User: The target is a cupin domain-containing protein from Aliagarivorans.

Target sequence: MVKHILMRTTEQGSELLEQAVPKSEPIALPQANAEPAPLTGWSSRMVEDMGLSMLKLTITEDAAEFPIHSSDEPWLAYVVCGQGTLYSGSHQQDKGTGIEYQAGDYISFEANTPHGWLNRANYSEILFVKKSK

Starting nanobody, numbered sequentially along its chain: QVQLQESGGGLVQAGGSLRLSCAASERIGSNVYVGWFRQAPGREREFLAQIFIGLSATYYAESVKDRTTISRDNAKNTVYLEMNNLNADDTGIYFCAAYRYPDADSGELTLYWGQGTQVTVSS

Predicted starting complex, target first:
């Protein structure tokens, strides 16, 4: 079980607390005329604390391409393991330049920057961080 | 159990814009998706836009992405849909839905629909 360990400051020094982090969940994508379906091979897990949000994206070998999407918030990402191609572009049928990423790479996303992903590893993990609202 | 209520529908002139609200009865969890859909008379329900609350990650149907914006206000537990340059084909009942896959092994979708709000575009 993944834990969230909290170190809290007290007048006497410090306090240790812990809580469970929920299991990773499949990423949902809508279909044109049907209920949303899971995007094969993509799941995420999020923790929020101290004014920050951290998301771990987990990608398996059979992962489908993650189509072009964006966030209205900026994100900083770190590739924990794995590799793939990060696409730029305004929409799926007009994808722009792709760039390879690998373990150890950092990726910055400005707000409202369209992008998509193609995994090229048996297993990948990417950690994302943003300010919480 | 979360309940969703759409508002902001009504009569709109062609070329105009709409702004719909989807108010949730309680805080929407960060692992939840909220989507906007619509249904014209005699047609299947059609996806328009989705937001993943925790990431504020947005995804749009290609047919409407150039004139549509989905957004959220976490303080109000509300998700919005704005759509510009409306035409008669945009007439229909607009629904919001909240969903997630809490158990990947079962493949079971937890999905809640709002009641819908009518949008009518006239010339």
């Amino acid at each position: 079980m993944v834990k969230h360990i909290l170190m809290r400051t007290t007048e006497q020094g410090s306090e240790l607390l812990e809580q469970a982090v929920p299991k990773s969940e499949p990423i949902a994508l809508p279909q044109a005329n049907a209920e949303p379906a899971p995007l094969t091979g993509w799941s995420s897990r999020m923790v929020e604390d101290m004014g920050l949000s951290m998301l771990k994206l987990t990608i398996t070998e059979d992962a489908a391409e993650f189509p072009i999407h964006s966030s209205d918030e900026p994100w900083l990402a770190y590739v924990v393991c794995g590799q793939g191609t990060l696409y730029s572009g305004s929409h799926q049928q007009d994808k722009g330049t792709g760039i390879e990423y690998q373990a150890g790479d950092y990726i910055s996303f400005e707000a409202n920057t369209p992008h998509g992903w193609l995994n090229r590893a048996n297993y990948s993990e990417i950690l994302f961080v943003k300010k919480s609202k | 159990q979360v309940q969703l209520q759409e508002s902001g529908g009504g009569l709109v002139q062609a070329g105009g814009s709409l702004r719909l609200s989807c108010a949730a009865s309680e805080r929407i969890g960060s692992n939840v998706y909220v989507g906007w859909f619509r249904q014209a008379p005699g047609r299947e329900r059609e996806f328009l836009a989705q937001i993943f609350i925790g990431l504020s990650a947005t995804y749009y149907a290609e047919s409407v992405k150039d004139r549509t914006t989905i957004s959220r206000d976490n303080a109000k537990n509300t998700v919005y849909l704005e759509m510009n340059n409306l035409n008669a084909d945009d007439t229909g009942i607009y629904f919001c839905a909240a969903y997630r896959y809490p158990d990947a092994d079962s493949g079971e979708l937890t999905l809640y629909w709002g009641q819908g709000t009518q949008v009518t575009v006239s010339s």

Reply: Every statement about binding rests on a predicted interface score, so structures and outcomes alike are computed, not measured.

User: The first round is Y101F. In the binder's CDR3, Tyr101 rests against target Pro26, Ala28, Ala37 and Pro38 and hydrogen-bonds to the Pro36 backbone. What happens?

Reply: Predicted affinity rises, and Y101F is carried forward. Phe101 keeps the packing without the hydrogen bond, and binder Leu109 gains contact with target Pro36. This nonpolar patch apparently has little use for the hydroxyl.

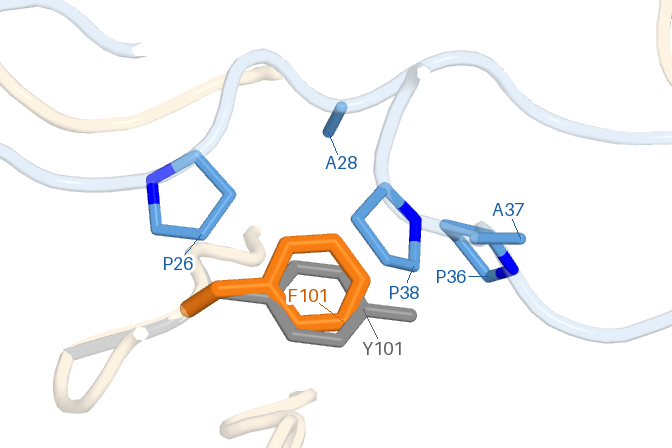
Y101F beside target Pro26, Ala28 and Pro36 to Pro38, with the old side chain gray, the new one orange and target residues blue. Each close-up shows one of several predicted models, with close polar atoms joined by dashes; the discussion ignores those that don't recur across predictions.

User: What about L55I in CDR2? Binder Leu55 touches the target's Leu55 and Trp75, and its backbone bonds to Ser71 and Trp75.

Reply: This is superior by the score and becomes the running best. Ile55 keeps the packing and the Ser71 bond, loses the Trp75 bond and adds contact with target Met46. Its branching may fit this hydrophobic patch better.

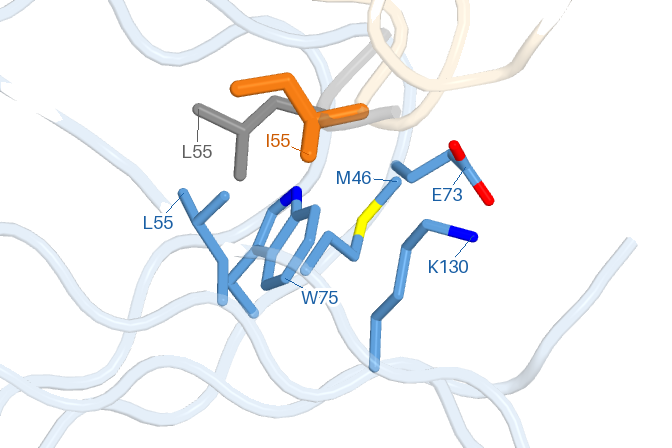
L55I among target Met46, Leu55 and Trp75.

User: Next come I55L and Y99R. Binder Ile55 occupies that patch, while Tyr99 lies against target Ala28, Pro30 and Pro36.

Reply: The pair is predicted to bind far more weakly and is dropped. No reliable pose emerges, so there are no contacts to read. Undoing the previous gain should cost less than this, which suggests that charged Arg99 suits its nonpolar surroundings poorly.

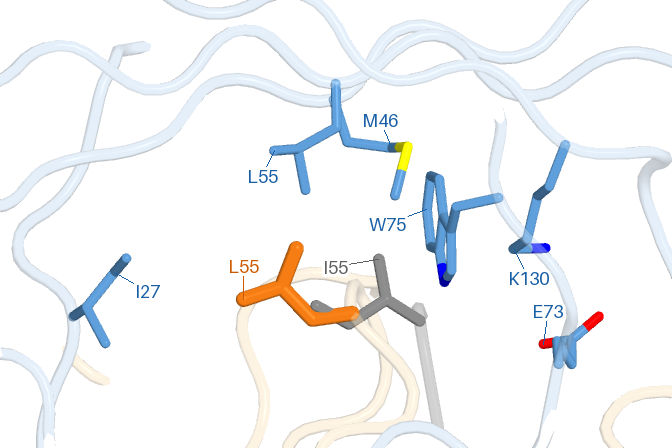
I55L with target Ile27, Met46, Leu55 and Trp75.

User: How does L111I fare? Binder Leu111 only grazes target Glu35.

Reply: It is predicted to be neutral, so leucine stays. Ile111 meets target Pro36, while binder Tyr99 loses contact with target Pro30, and the two changes may cancel.

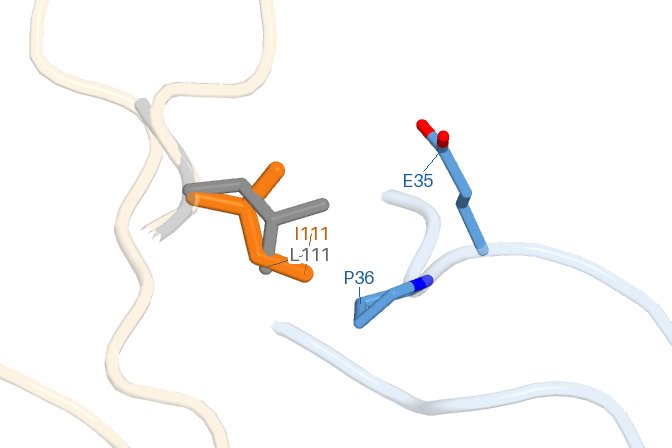
L111I near target Glu35 and Pro36.

User: And F52Y with L109V? Binder Phe52 brushes target Ser44, and Leu109 leans on target Pro36.

Reply: Predicted affinity falls sharply, and neither is kept. Tyr52 only skims target Ser44 and Leu55, and the shorter Val109 has no lasting contact. Binder Ser56 and Thr58 lose hydrogen bonds to target Asp72 and Ser70, so a disturbed CDR2 may be responsible, though neither substitution is isolated.

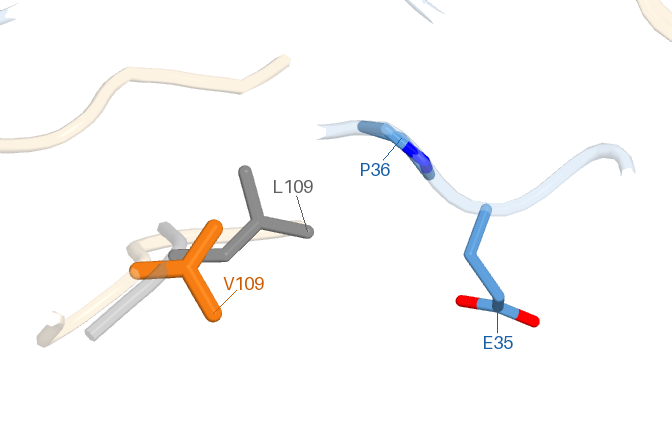
L109V near target Glu35 and Pro36.

User: What does A57P do? Binder Ala57 lightly touches target Ser70 and Ser71.

Reply: The variant is expected to be a weaker binder and is set aside. Pro57 makes only faint contacts, and despite some new packing elsewhere, the same bonds to target Asp72 and Ser70 disappear. Proline's rigidity probably hinders CDR2's backbone pairing with this stretch.

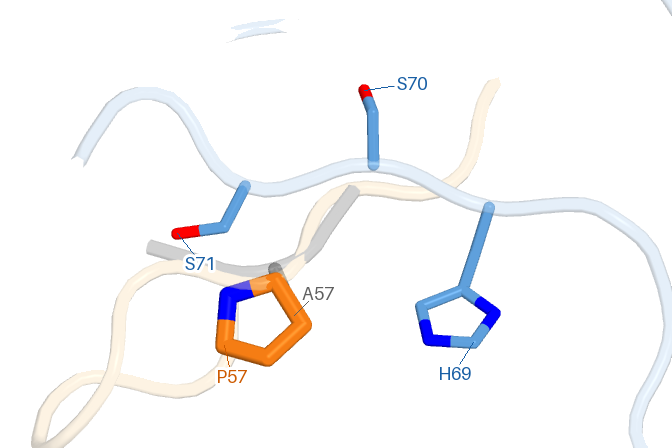
A57P alongside target His69, Ser70 and Ser71.

User: Then Y59H, where binder Tyr59 sits against target Leu29 and Pro67?

Reply: That is predicted to be strongly deleterious, so tyrosine remains. His59 retains only Leu29, and binder Phe37 loses target Pro36. A smaller, more polar ring likely covers this hydrophobic surface less well.

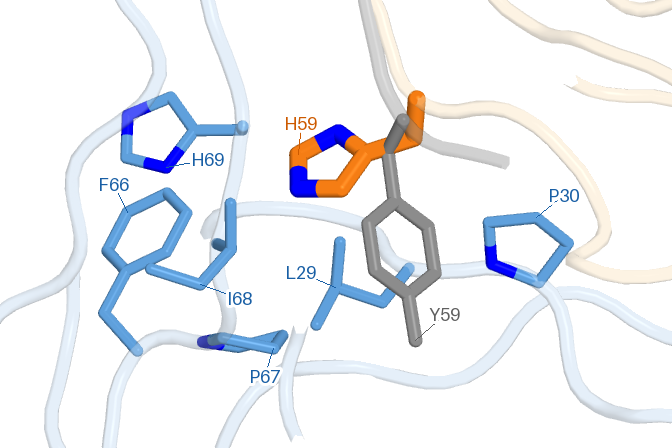
Y59H with target Leu29, Pro30 and Phe66 to His69.

User: This round combines Y33F, R100I and F101L. Binder Tyr33 contacts target Ile27 and Ala28, bonding to the latter's backbone. Arg100 forms a salt bridge with target Glu25, and Phe101 covers the proline-rich patch.

Reply: The combination is far inferior by the score and is discarded. It yields no dependable pose. Losing the salt bridge or the broad aromatic face could matter, but the substitutions cannot be separated here.

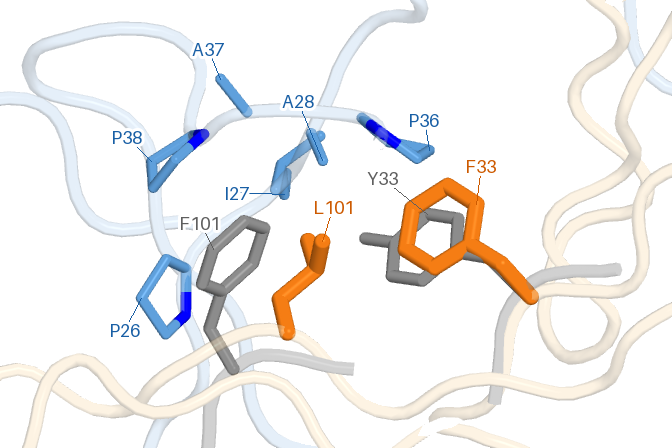
F101L and Y33F with target Pro26 to Ala28 and Pro36 to Pro38.

User: What of F52A, P102N and L109V? Binder Phe52 and Pro102 just reach target Ser44 and Glu25, respectively, and Leu109 contacts target Pro36.

Reply: Predicted affinity is about unchanged, and the running best stands. Ala52 and Val109 make no stable contact, and Asn102 stays marginal. New packing appears elsewhere, while binder Arg72 loses its salt bridge to target Glu73. Since Val109 is tolerated here, Tyr52 looks the likelier cause of the earlier loss, although compensation is possible.

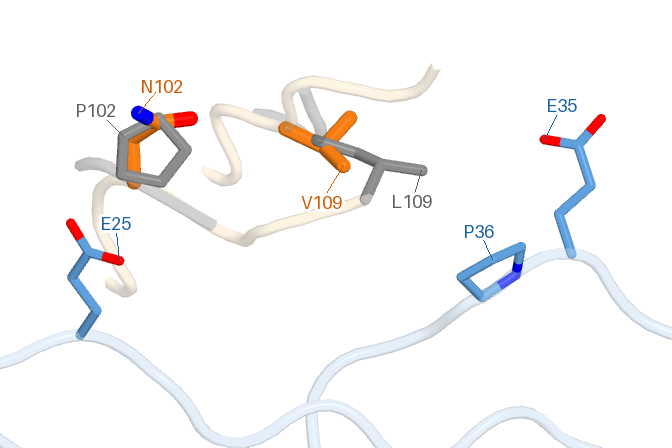
L109V and P102N with target Glu25, Glu35 and Pro36.

User: How about S30L with G54L? Binder Ser30 grazes target Met46 and Glu48, and Gly54 grazes target Met46, Glu73 and Lys130.

Reply: This design is expected to be a much weaker binder and is not kept. Leu30 hardly reaches Glu48. Leu54 settles against Met46, but binder Thr58 loses a bond to the target Ser70 backbone, and Tyr99 loses target Pro30. Replacing a flexible glycine may strain CDR2, though Leu30 could contribute.

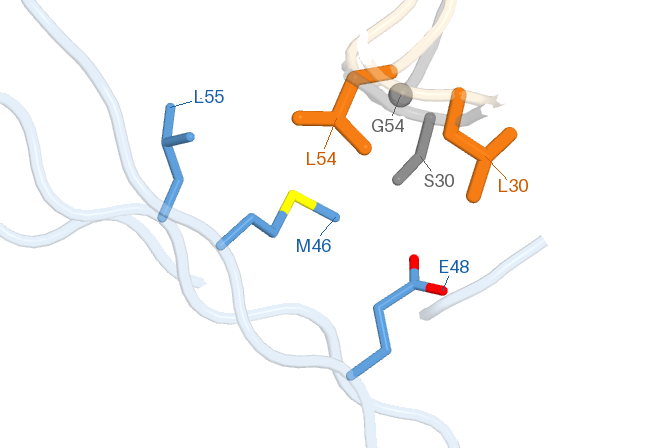
G54L and S30L near target Met46, Glu48 and Leu55.

User: And N31S in CDR1? Binder Asn31 hydrogen-bonds to target Glu25.

Reply: The two designs are level by the score, so Asn31 stays. Ser31 has only slight contact with Glu25, suggesting that the bond contributes little.

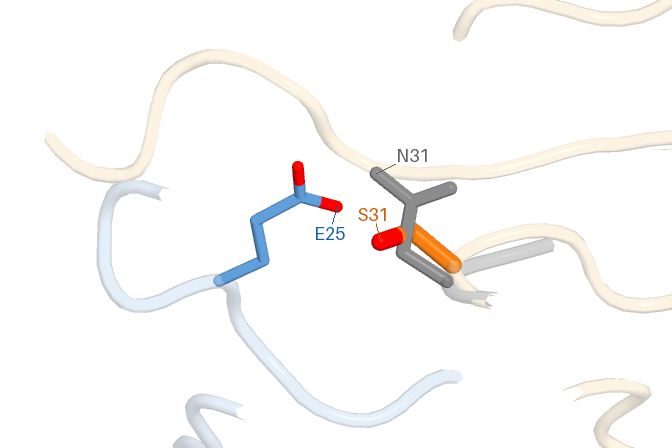
N31S beside target Glu25.

User: Next are S30R and S56G. Binder Ser30 lies at the fringe of target Met46 and Glu48. Ser56 bonds to target Asp72 through both backbone and side chain, and touches Glu73.

Reply: The pair is predicted to bind more tightly and joins the running best. Arg30 forms a salt bridge with target Glu48 and bonds to the Lys133 backbone, despite the like charge of nearby Lys130. Gly56 keeps the backbone bond to Asp72, and binder Gly54 gains one to target Lys130. The new charge pair plausibly helps, but so might glycine's flexibility.

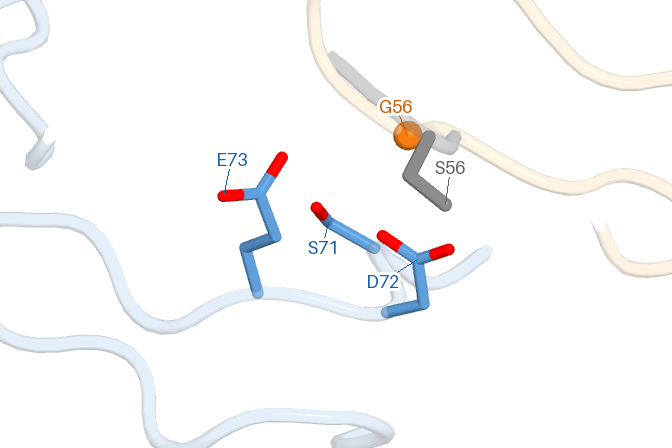
S56G alongside target Ser71, Asp72 and Glu73.

User: What follows from N31H with Y59L? Binder Asn31 still bonds to target Glu25, and Tyr59 touches target Leu29 and Pro67.

Reply: Together they are predicted to be neutral and are not adopted. His31 rests on Glu25, while Leu59 contacts target Pro30 and His69 instead. Set beside Y59H, this suggests that hydrophobic character matters more at binder position 59 than the Pro67 contact itself.

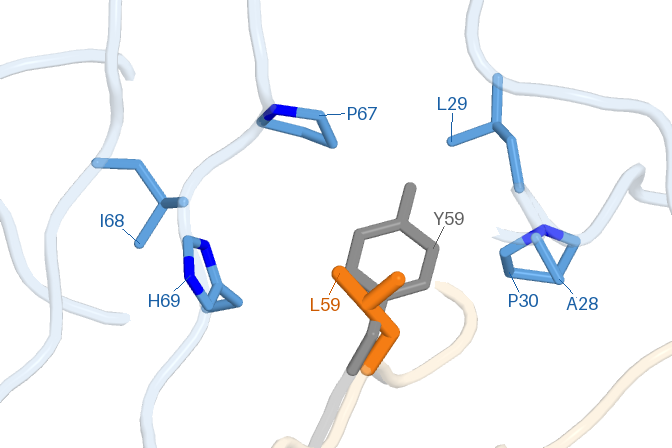
Y59L with target Leu29, Pro30, Pro67 and His69.

User: Now Y33F, F52R and T58Y. Binder Tyr33 contacts target Ile27 and Ala28, with a bond to the Ala28 backbone. Phe52 brushes target Ser44, and Thr58 bonds to target Ser70 through backbone and side chain.

Reply: The set is predicted to be beneficial, and all three are carried forward. Phe33 keeps the packing without the bond, and Arg52 hydrogen-bonds to Ser44. Tyr58 preserves the backbone pairing, lies along target Ser70, Ser71 and Asp72, and bonds to Asn112. Longer side chains with polar tips may suit these polar sites, although no single substitution can be credited.

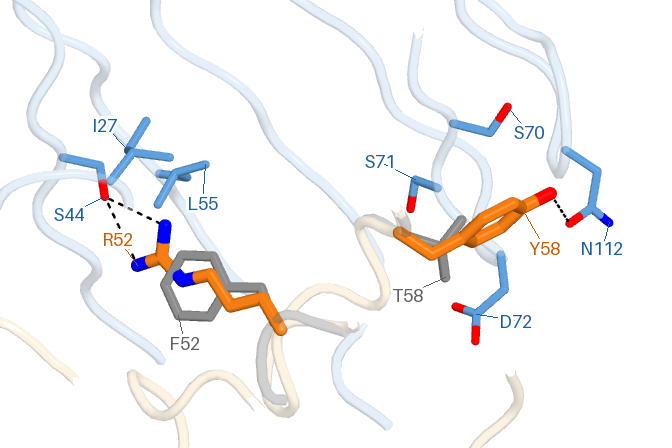
T58Y and F52R with target Ser44, Ser70 to Asp72 and Asn112.

User: What about R30S, F33Y and I55N? Binder Arg30 engages target Glu48 and Lys133, and Phe33 touches target Ile27 and Ala28. Ile55 contacts target Met46 and Trp75, with a backbone bond to Ser71.

Reply: Predicted affinity falls steeply, leaving the running best in place. The binder shifts, Ser30 bonds to target Asp72, and neither Tyr33 nor Asn55 holds a steady contact. Ser30 and Tyr33 are accommodated in earlier designs, so polar Asn55 at a hydrophobic patch is the main suspect, perhaps compounded by the lost salt bridge.

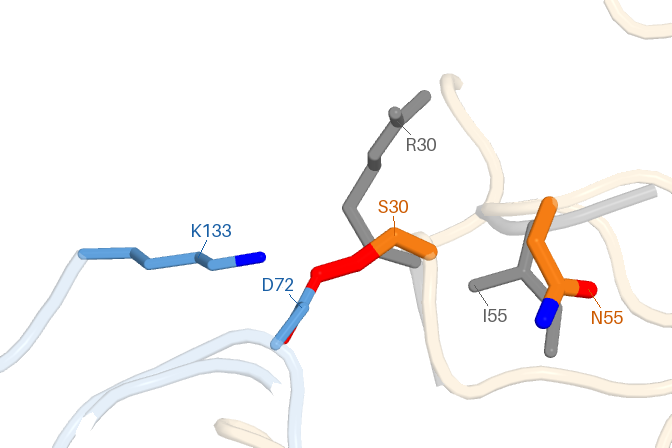
I55N and R30S with target Asp72 and Lys133, the old binder overlaid on the new pose.

User: And R30N with Q50L? Binder Arg30 has those same partners, while Gln50 bonds to the target Ala28 backbone and touches Pro30.

Reply: This variant is predicted to bind much more weakly and is rejected. Asn30 touches target Met46 and hydrogen-bonds to Glu48, but lacks the salt bridge and the Lys133 bond. Leu50 keeps Pro30, yet its side chain cannot bond to Ala28. Losses at either position could explain the drop.

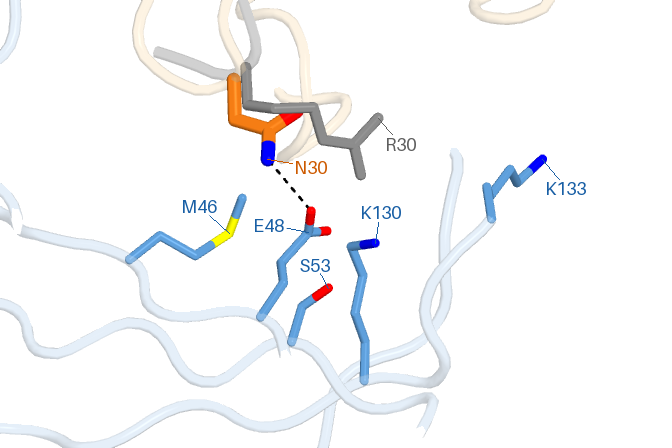
R30N near target Met46, Glu48, Lys130 and Lys133.

User: Which design is best overall?

Reply: The design from round fourteen, carrying S30R, Y33F, F52R, L55I, S56G, T58Y and Y101F. It is far superior to the start by the score, and its interface is predicted with confidence.

Final sequence: QVQLQESGGGLVQAGGSLRLSCAASERIGRNVFVGWFRQAPGREREFLAQIRIGIGAYYYAESVKDRTTISRDNAKNTVYLEMNNLNADDTGIYFCAAYRFPDADSGELTLYWGQGTQVTVSS

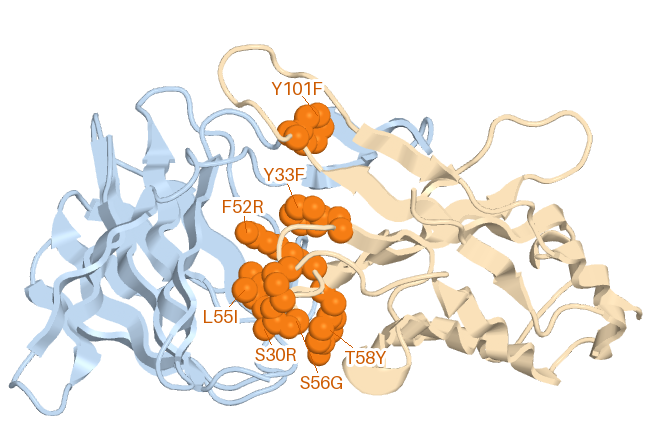
The whole final complex, with the target pale blue, the binder pale orange and side chains that differ from the start as orange spheres.

User: What does this target want from a binder?

Reply: The predictions favor hydrophobic cover for the target's proline-rich surfaces, supplied by binder Phe101, Tyr99, Tyr59 and an aromatic residue at 33, along with Ile55 against target Met46 and Trp75. Phe101 and Ile55 have the clearest support, since each raises predicted affinity on its own.

They also favor backbone pairing of binder positions 56 and 58 with target Asp72 and Ser70, surrounded by matched polar side chains. Binder Arg30 and Arg100 meet target Glu48 and Glu25, while binder Gln50, Arg52 and Tyr58 bond to target Ala28, Ser44 and Asn112. The evidence for these comes from combined substitutions, so their individual worth is uncertain. Binder positions 31 and 111 appear more forgiving.

In the binder, the predictions argue against proline at 57 and histidine at 59. Less directly, they disfavor a polar residue at 55, arginine at 99, bulk at 54 and tyrosine at 52.